Researcher: The target is a protein from Gammaproteobacteria containing a PhnA N-terminal domain. Its site combines helices and loops, and the binder is a 68-residue minibinder.

Target sequence: MSRGYDRHMERHHGLSLFGKDLVRRSGAHCELCDAQGVKLSIFEVPPVPNDPMLEHCVMICDICSEQINKPKSRDANHWRCLNGSVWSSEPAVKVLAIAMLQKIAEQESWAAELLEQVYLEPEESEWLAKVELP

Starting binder: NEEIEREIEQERRIIRQLMRELQELLAELKRAPNGEGARRIRKQMKAVLRDIKKAKKRLRRLQREAAQ

Here is the predicted structure of the unmutated complex.
């Protein structure tokens, strides 16, 4: 379109290339709550890299996306799904799940207890420390 | 020292194996989430979680010793 480099178009194209890999990896389920038969979108776990990286991408449903982005409407019962997703073999899913668990643990004893049980590799702990959720 | 570092890595390997066992139990639970089979799987998961907790406690002790 324009002669100048459009960073938004390049970024969107890069993310779109991951779609098939993410659908295959997730089995077309939300990687946080395991919902199937729902619309899934790519969520980039912070800090978001300038160039899209598959290793930072998680497939989540609209409910999980809203529950992450709108803290006033967070529902602790929805986040009971973290009892499963904090154990994911995918680092991005695990780090995102534990970051969300930290928020829930501020008010919920079950989440605080689960948080004591999780295990993070050193690299994942370093990543988690950089994750900023609303 | 090298002995403490080897023990730290051994505990991390134990935790990784326990996490693989937990992931297998979670996959089984997804296939049959209700009933008597699911209760047995959850009981096994609690046992694995207790073992992870113990291994993490040993790991933290080793890490403190290494920092001295």
């Amino acid at each position: 379109m324009s002669r100048g480099y459009d960073r938004h178009m390049e970024r969107h194209h890069g993310l779109s290339l991951f779609g098939k890999d993410l659908v295959r990896r997730s089995g077309a389920h939300c990687e946080l709550c395991d919902a199937q038969g729902v619309k899934l979108s790519i969520f980039e776990v912070p800090p978001v890299p300038n160039d899209p990286m598959l290793e930072h991408c998680v497939m989540i449903c609209d409910i999980c996306s809203e529950q992450i982005n709108k803290p006033k409407s967070r529902d602790a019962n929805h986040w009971r799904c973290l009892n499963g997703s904090v154990w994911s073999s995918e680092p991005a899913v695990k780090v995102l799940a534990i970051a969300m668990l930290q928020k829930i643990a501020e008010q919920e004893s079950w989440a605080a207890e689960l948080l004591e049980q999780v295990y993070l590799e050193p690299e994942e702990s370093e990543w988690l420390a950089k994750v900023e959720l609303p | 020292n090298e002995e403490i570092e080897r023990e730290i890595e051994q505990e991390r390997r134990i935790i990784r194996q326990l996490m693989r066992e937990l992931q297998e139990l979670l996959a089984e639970l997804k296939r049959a989430p209700n009933g008597e089979g699911a209760r047995r799987i959850r009981k096994q998961m609690k046992a694995v979680l207790r073992d992870i907790k113990k291994a993490k406690k040993r790991l933290r002790r080793l890490q403190r010793e290494a920092a001295q």

How do they meet?

Modeller: The binder's first helix lies against target Trp87, Ser89, Tyr119 and Pro122, with salt bridges to Asp34 and Glu121. Its second helix reaches target Trp87 and the stretch from Glu116 to Val118. All structures and binding changes here are computed predictions, not experimental observations.

Researcher: How does I15E/Q23N stack up against the starting binder?

Modeller: Far behind on predicted binding. In the first helix, Ile15 rests on target Tyr119, and Gln23 hydrogen-bonds to the backbone of target Trp87. The variant has no reliable pose. A charge against the aromatic ring or a shorter amide could each be responsible.

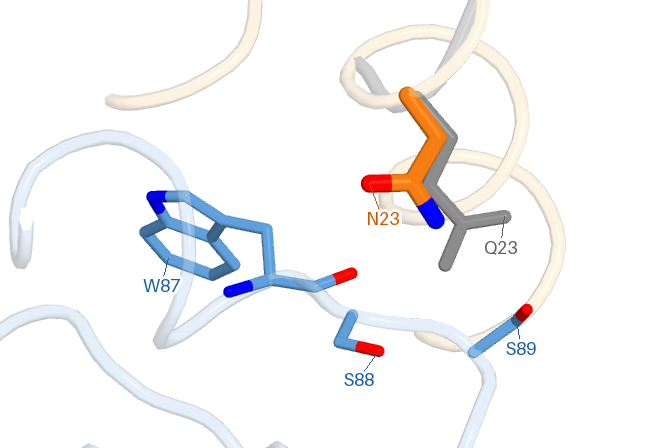
Q23N is overlaid on the earlier pose near target Trp87, Ser88 and Ser89, with the old side chain gray, the new one orange and target residues blue. These views use one predicted model apiece and draw its polar contacts as dashes; only those that persist from model to model count as bonds in the text.

Researcher: Does R12M/M19Y retain less affinity than the parent sequence?

Modeller: Yes, much less is predicted. The first helix's Arg12 and Met19 touch target Pro122 and Trp87 respectively, but the variant cannot be placed with confidence. A rigid tyrosine may crowd the space that flexible methionine fits, though the mutations aren't separated.

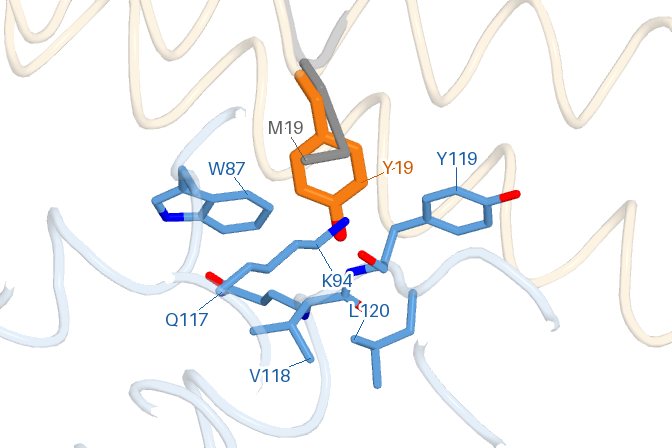
M19Y is overlaid on the earlier pose near target Trp87, Lys94 and Tyr119.

Researcher: Is R12L/K56N an upgrade?

Modeller: No, a predicted downgrade. Binder position 12 trades target Pro122 for Tyr119. On the second helix, Lys56 hydrogen-bonds to the backbone of target Glu116 and Val118, whereas Asn56 bonds to that of Gln117 and loses the lysine's packing. Shorter reach may contribute.

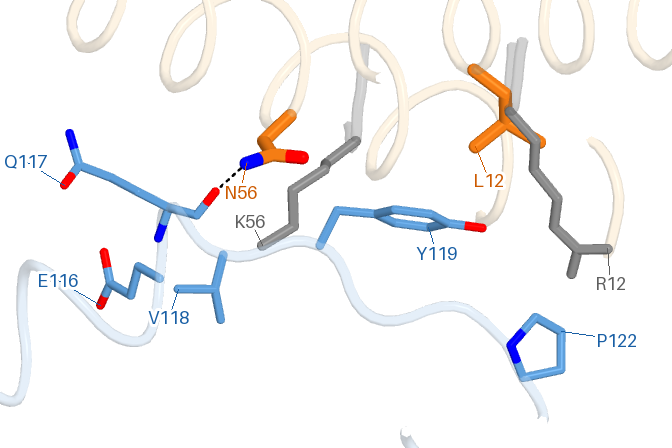
K56N and R12L are shown with target Glu116 to Tyr119 and Pro122.

Researcher: Any binding penalty from I15L/L22V?

Modeller: None; it's a predicted bonus, and this becomes the parent sequence. In the first helix, Leu15 still meets target Tyr119 and Val22 still meets target Trp87. Binder Leu49 gains contact with target Gln117, while binder Lys30 stops packing against target Asp34 but keeps the salt bridge. The reshaped nonpolar face may sit better, though neither mutation can be credited alone.

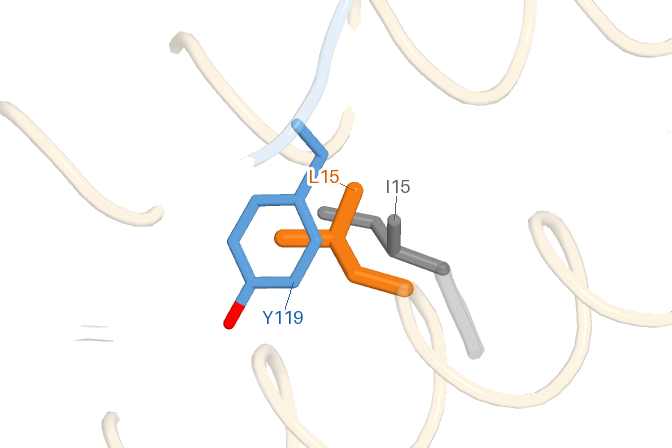
I15L is shown beside target Tyr119.

Researcher: True or false: V22D would cost the binder some of its binding.

Modeller: True, a large loss is predicted. Binder Val22 lies against target Trp87, and with aspartate no dependable pose emerges. Burying a carboxylate against the indole probably strips away its water without supplying a partner charge.

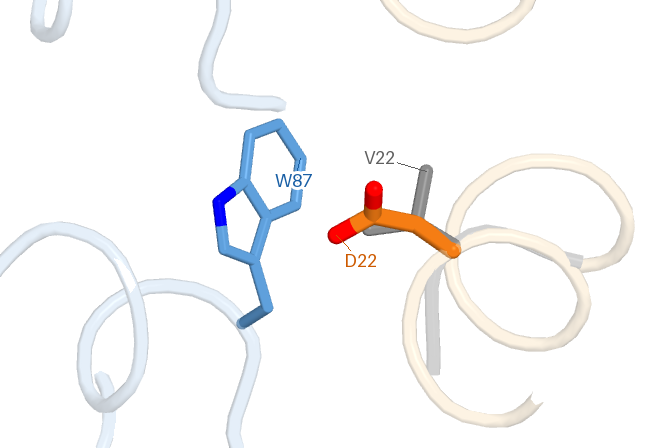
V22D is overlaid on the earlier pose beside target Trp87.

Researcher: How does R16E/K56F compare with the parent sequence?

Modeller: Far behind in modelled binding, with no trustworthy pose. The first helix's Arg16 forms a salt bridge with target Glu121, which glutamate would be expected to repel. Phenylalanine at binder position 56 cannot donate lysine's hydrogen bonds to the target backbone. Either could be damaging.

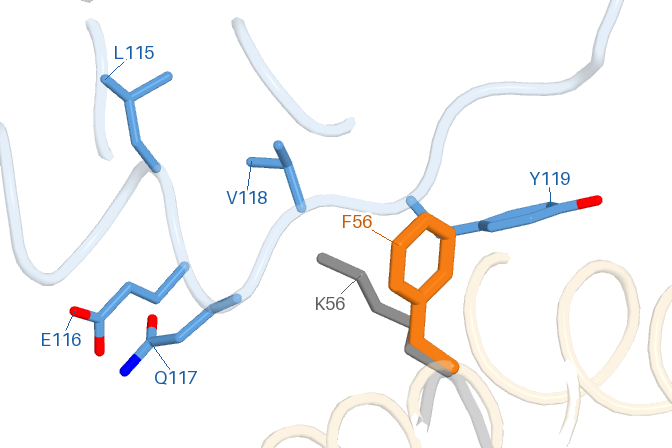
K56F is overlaid on the earlier pose near target Leu115 to Tyr119.

Researcher: Does K56R retain less affinity?

Modeller: Yes, it is predicted to retain less. Binder Arg56 keeps the backbone bonds to target Glu116 and Val118, adds one to Leu115 and packs more broadly. Binder Ile52 and Leu59 also gain contact with target Gln117 and Tyr119 respectively. The contacts don't explain the loss, and lysine stays.

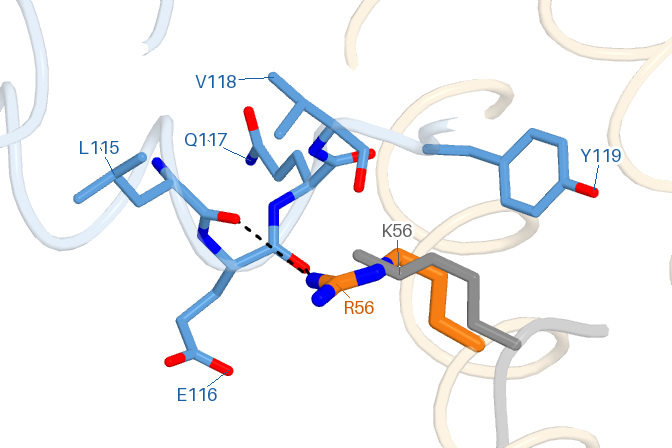
K56R is shown with target Leu115 to Tyr119.

Researcher: Is Q23R an upgrade?

Modeller: Yes, a predicted upgrade, and it joins the parent sequence. Binder Arg23 keeps glutamine's hydrogen bond to the backbone of target Trp87 and now lies along Trp87, Ser88 and Ser89. The longer side chain plausibly covers more surface while remaining a hydrogen-bond donor.

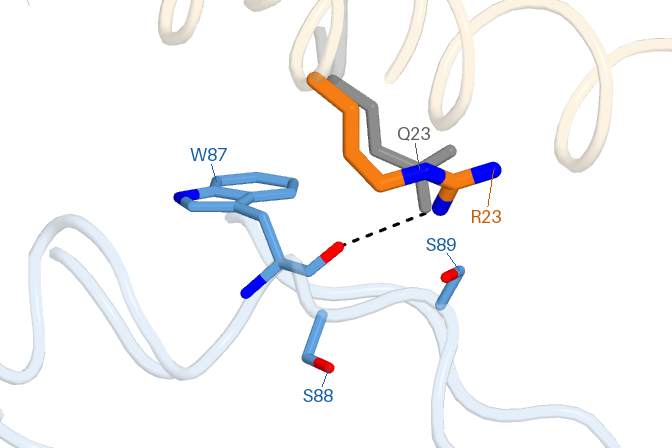
Q23R is shown with target Trp87, Ser88 and Ser89.

Researcher: Any binding penalty from V22L/L59S?

Modeller: Yes, a heavy predicted penalty. Unlike valine, binder Leu22 only grazes target Trp87. On the second helix, Ser59 loses leucine's faint contact with target Tyr119. Binder Arg16 and Leu26 also stop packing against target Glu121 and Trp87 respectively. The larger residue at 22 may shift the binder, and serine may weaken its helix, but this round cannot separate them.

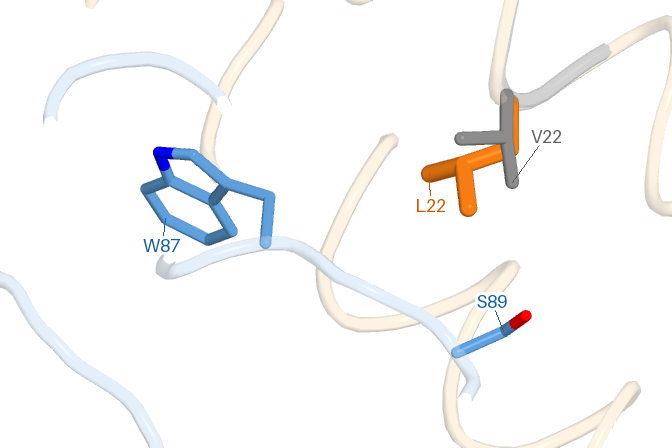
V22L is shown near target Trp87 and Ser89, with the old binder overlaid on the new pose.

Researcher: True or false: L15M/K56E would cost some binding.

Modeller: True, predicted binding falls sharply, and the variant's placement is uncertain. Methionine could plausibly take over binder Leu15's contact with target Tyr119. Glutamate at 56 is the stronger suspect, since it would face the backbone carbonyls of target Glu116 and Val118 with a negative charge and no hydrogen to donate.

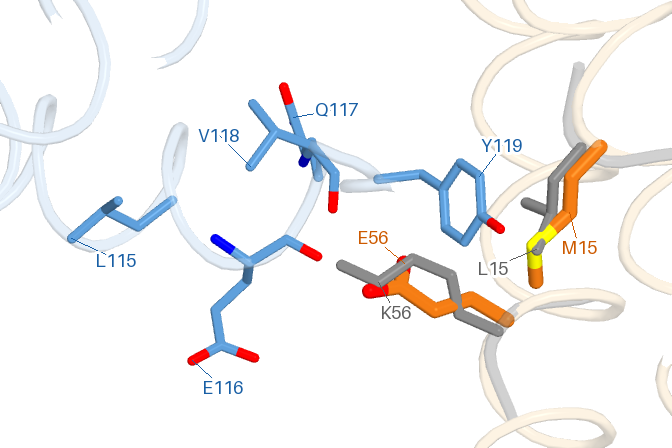
K56E and L15M are overlaid on the earlier pose near target Leu115 to Tyr119.

Researcher: How does N1S stack up against the parent sequence?

Modeller: Roughly level in predicted binding, so it isn't kept. This position is in the loop at the binder's N-terminus, where neither asparagine nor serine makes lasting contact with the target.

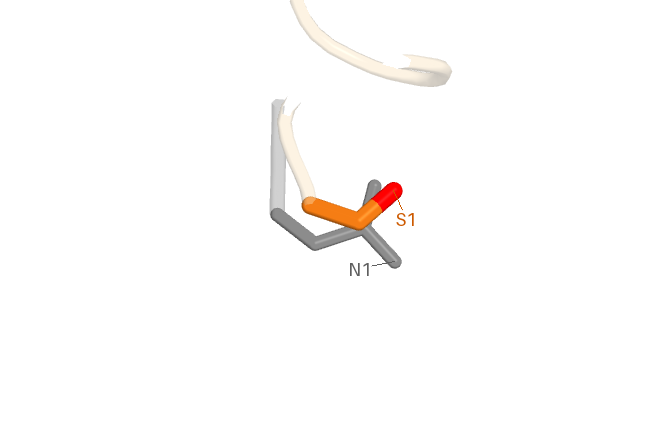
N1S is shown with no target residue close enough to draw.

Researcher: Does M19V/K53V retain less affinity?

Modeller: No, it is predicted to hold more, and both mutations carry forward. Binder Val19 keeps methionine's contacts with target Trp87 and Tyr119. On the second helix, Val53 meets target Gln117, where lysine had no stable contact. Binder Arg12 gains a hydrogen bond to target Tyr119, and binder Arg23 gains one to the backbone of target Ser88, although it nears the like charge of target Lys94. Compact nonpolar side chains may allow closer seating, but the credit belongs to the pair.

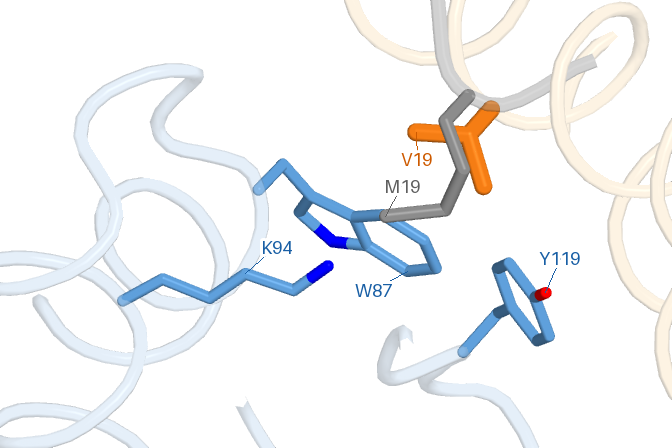
M19V is shown with target Trp87, Lys94 and Tyr119.

Researcher: Is R16K/K56G an upgrade?

Modeller: No, a steep predicted downgrade, without a convincing pose. Binder Lys16 keeps the positive charge facing target Glu121, though with less reach. Gly56 removes the side chain that bonds to target Glu116 and Val118, and glycine tends to destabilize helices, so it seems the likelier cause.

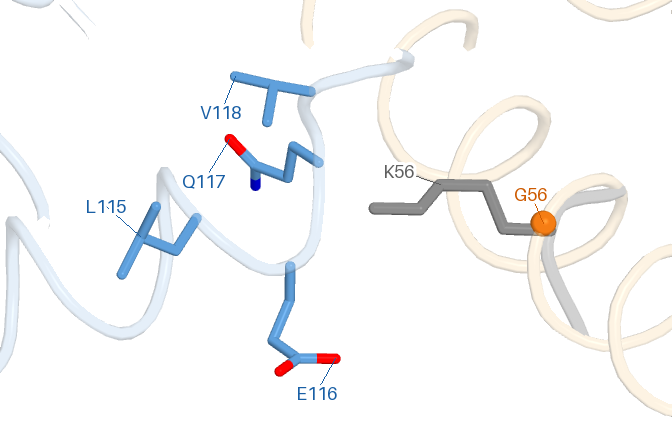
K56G is overlaid on the earlier pose near target Leu115 to Val118.

Researcher: Any binding penalty from R12W/L15H?

Modeller: Yes, a large one is predicted. Binder Trp12 spreads across target Tyr119 to Pro122 but lacks arginine's hydrogen bond to Tyr119. That tyrosine still touches binder position 15 and gains binder Lys56 and Leu59, while losing Val19. The missing bond, or polar histidine replacing leucine, may outweigh the added packing.

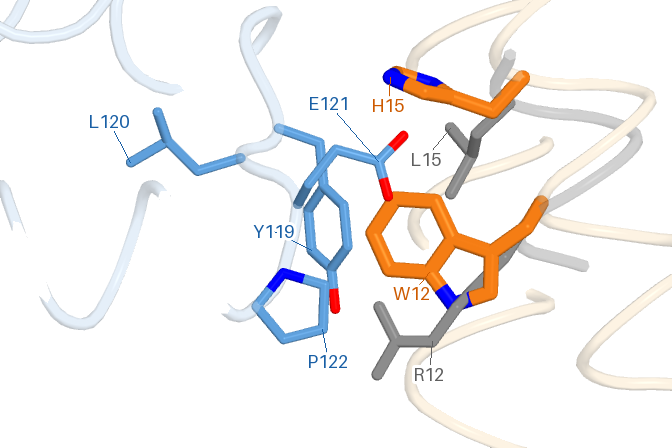
R12W and L15H are shown with target Tyr119 to Pro122.

Researcher: True or false: L49H/L59V would cost some binding.

Modeller: True, the computed loss is large, and no pose is reliable. On the second helix, Leu49 sits against target Trp87 and Gln117, while Leu59 only brushes target Tyr119. A polar ring in the nonpolar cluster around the tryptophan is the likelier problem, though valine also suits helices less than leucine does.

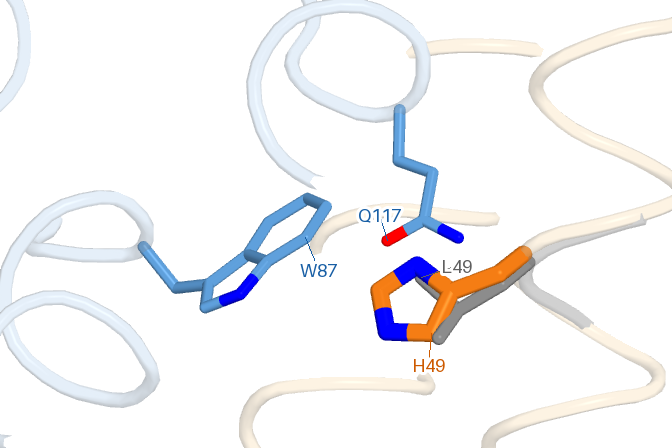
L49H is overlaid on the earlier pose near target Trp87 and Gln117.

Researcher: How does K30Q/I52H compare with the parent sequence?

Modeller: Far behind on predicted binding. In the first helix, Gln30 replaces the salt bridge to target Asp34 with a hydrogen bond. In the second, His52 still touches target Gln117 and bonds to its backbone, but loses isoleucine's contact with target Trp87. Binder Arg23 also loses its bond to target Ser88 and its closeness to Lys94. The new hydrogen bonds apparently don't repay the lost charge pairing and nonpolar cover.

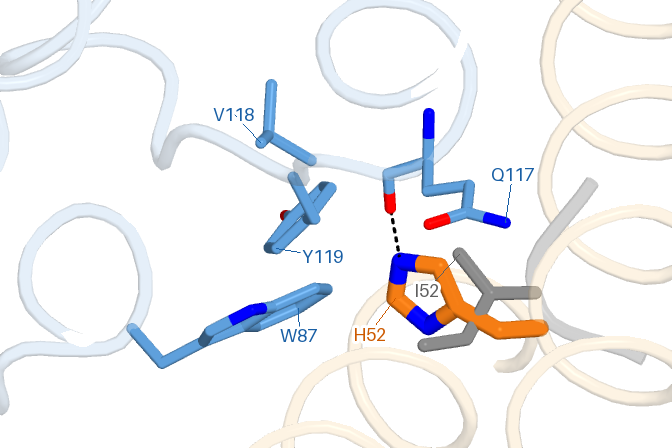
I52H is shown with target Trp87 and Gln117 to Tyr119.

Researcher: Which design is best overall?

Modeller: The one carrying I15L/M19V/L22V/Q23R/K53V. Its predicted binding is far better than the starting binder's, and its interface is modelled with confidence.

Final binder: NEEIEREIEQERRILRQLVREVRELLAELKRAPNGEGARRIRKQMKAVLRDIVKAKKRLRRLQREAAQ

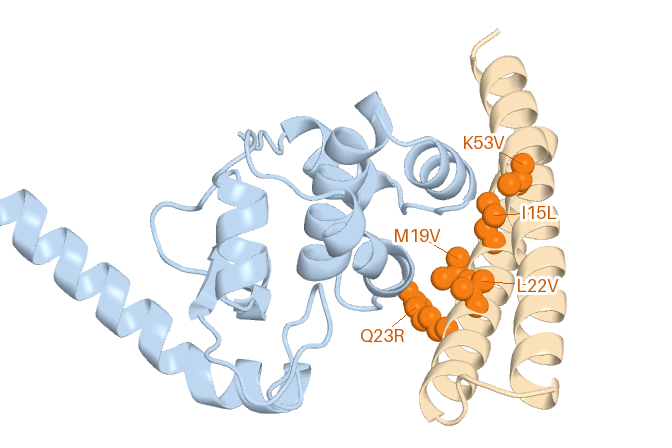
The whole final complex is shown with the target pale blue, the binder pale orange and side chains that differ from the start as orange spheres.

Researcher: What does this target want from a binder?

Modeller: The predictions favor an aliphatic face around target Trp87, supplied by binder Val19, Val22, Leu26, Leu49 and Ile52. Binder Leu15 and Val19 cover target Tyr119, and binder Val53 extends that face to target Gln117.

Around it, they favor long, positively charged side chains: binder Arg12 at target Tyr119, Arg16 at target Glu121, Lys30 at target Asp34, and Arg23 along target Trp87 to Ser89. At binder position 56, lysine is favored for bonding to the backbone of target Glu116 and Val118, with even arginine falling short.

They disfavor a negative charge at binder position 22. Less certainly, because those mutations come in pairs, they disfavor acidic residues at 15, 16 and 56, aromatic or histidine rings in the aliphatic face, and short side chains at 56. Extra contacts alone do not guarantee better predicted binding.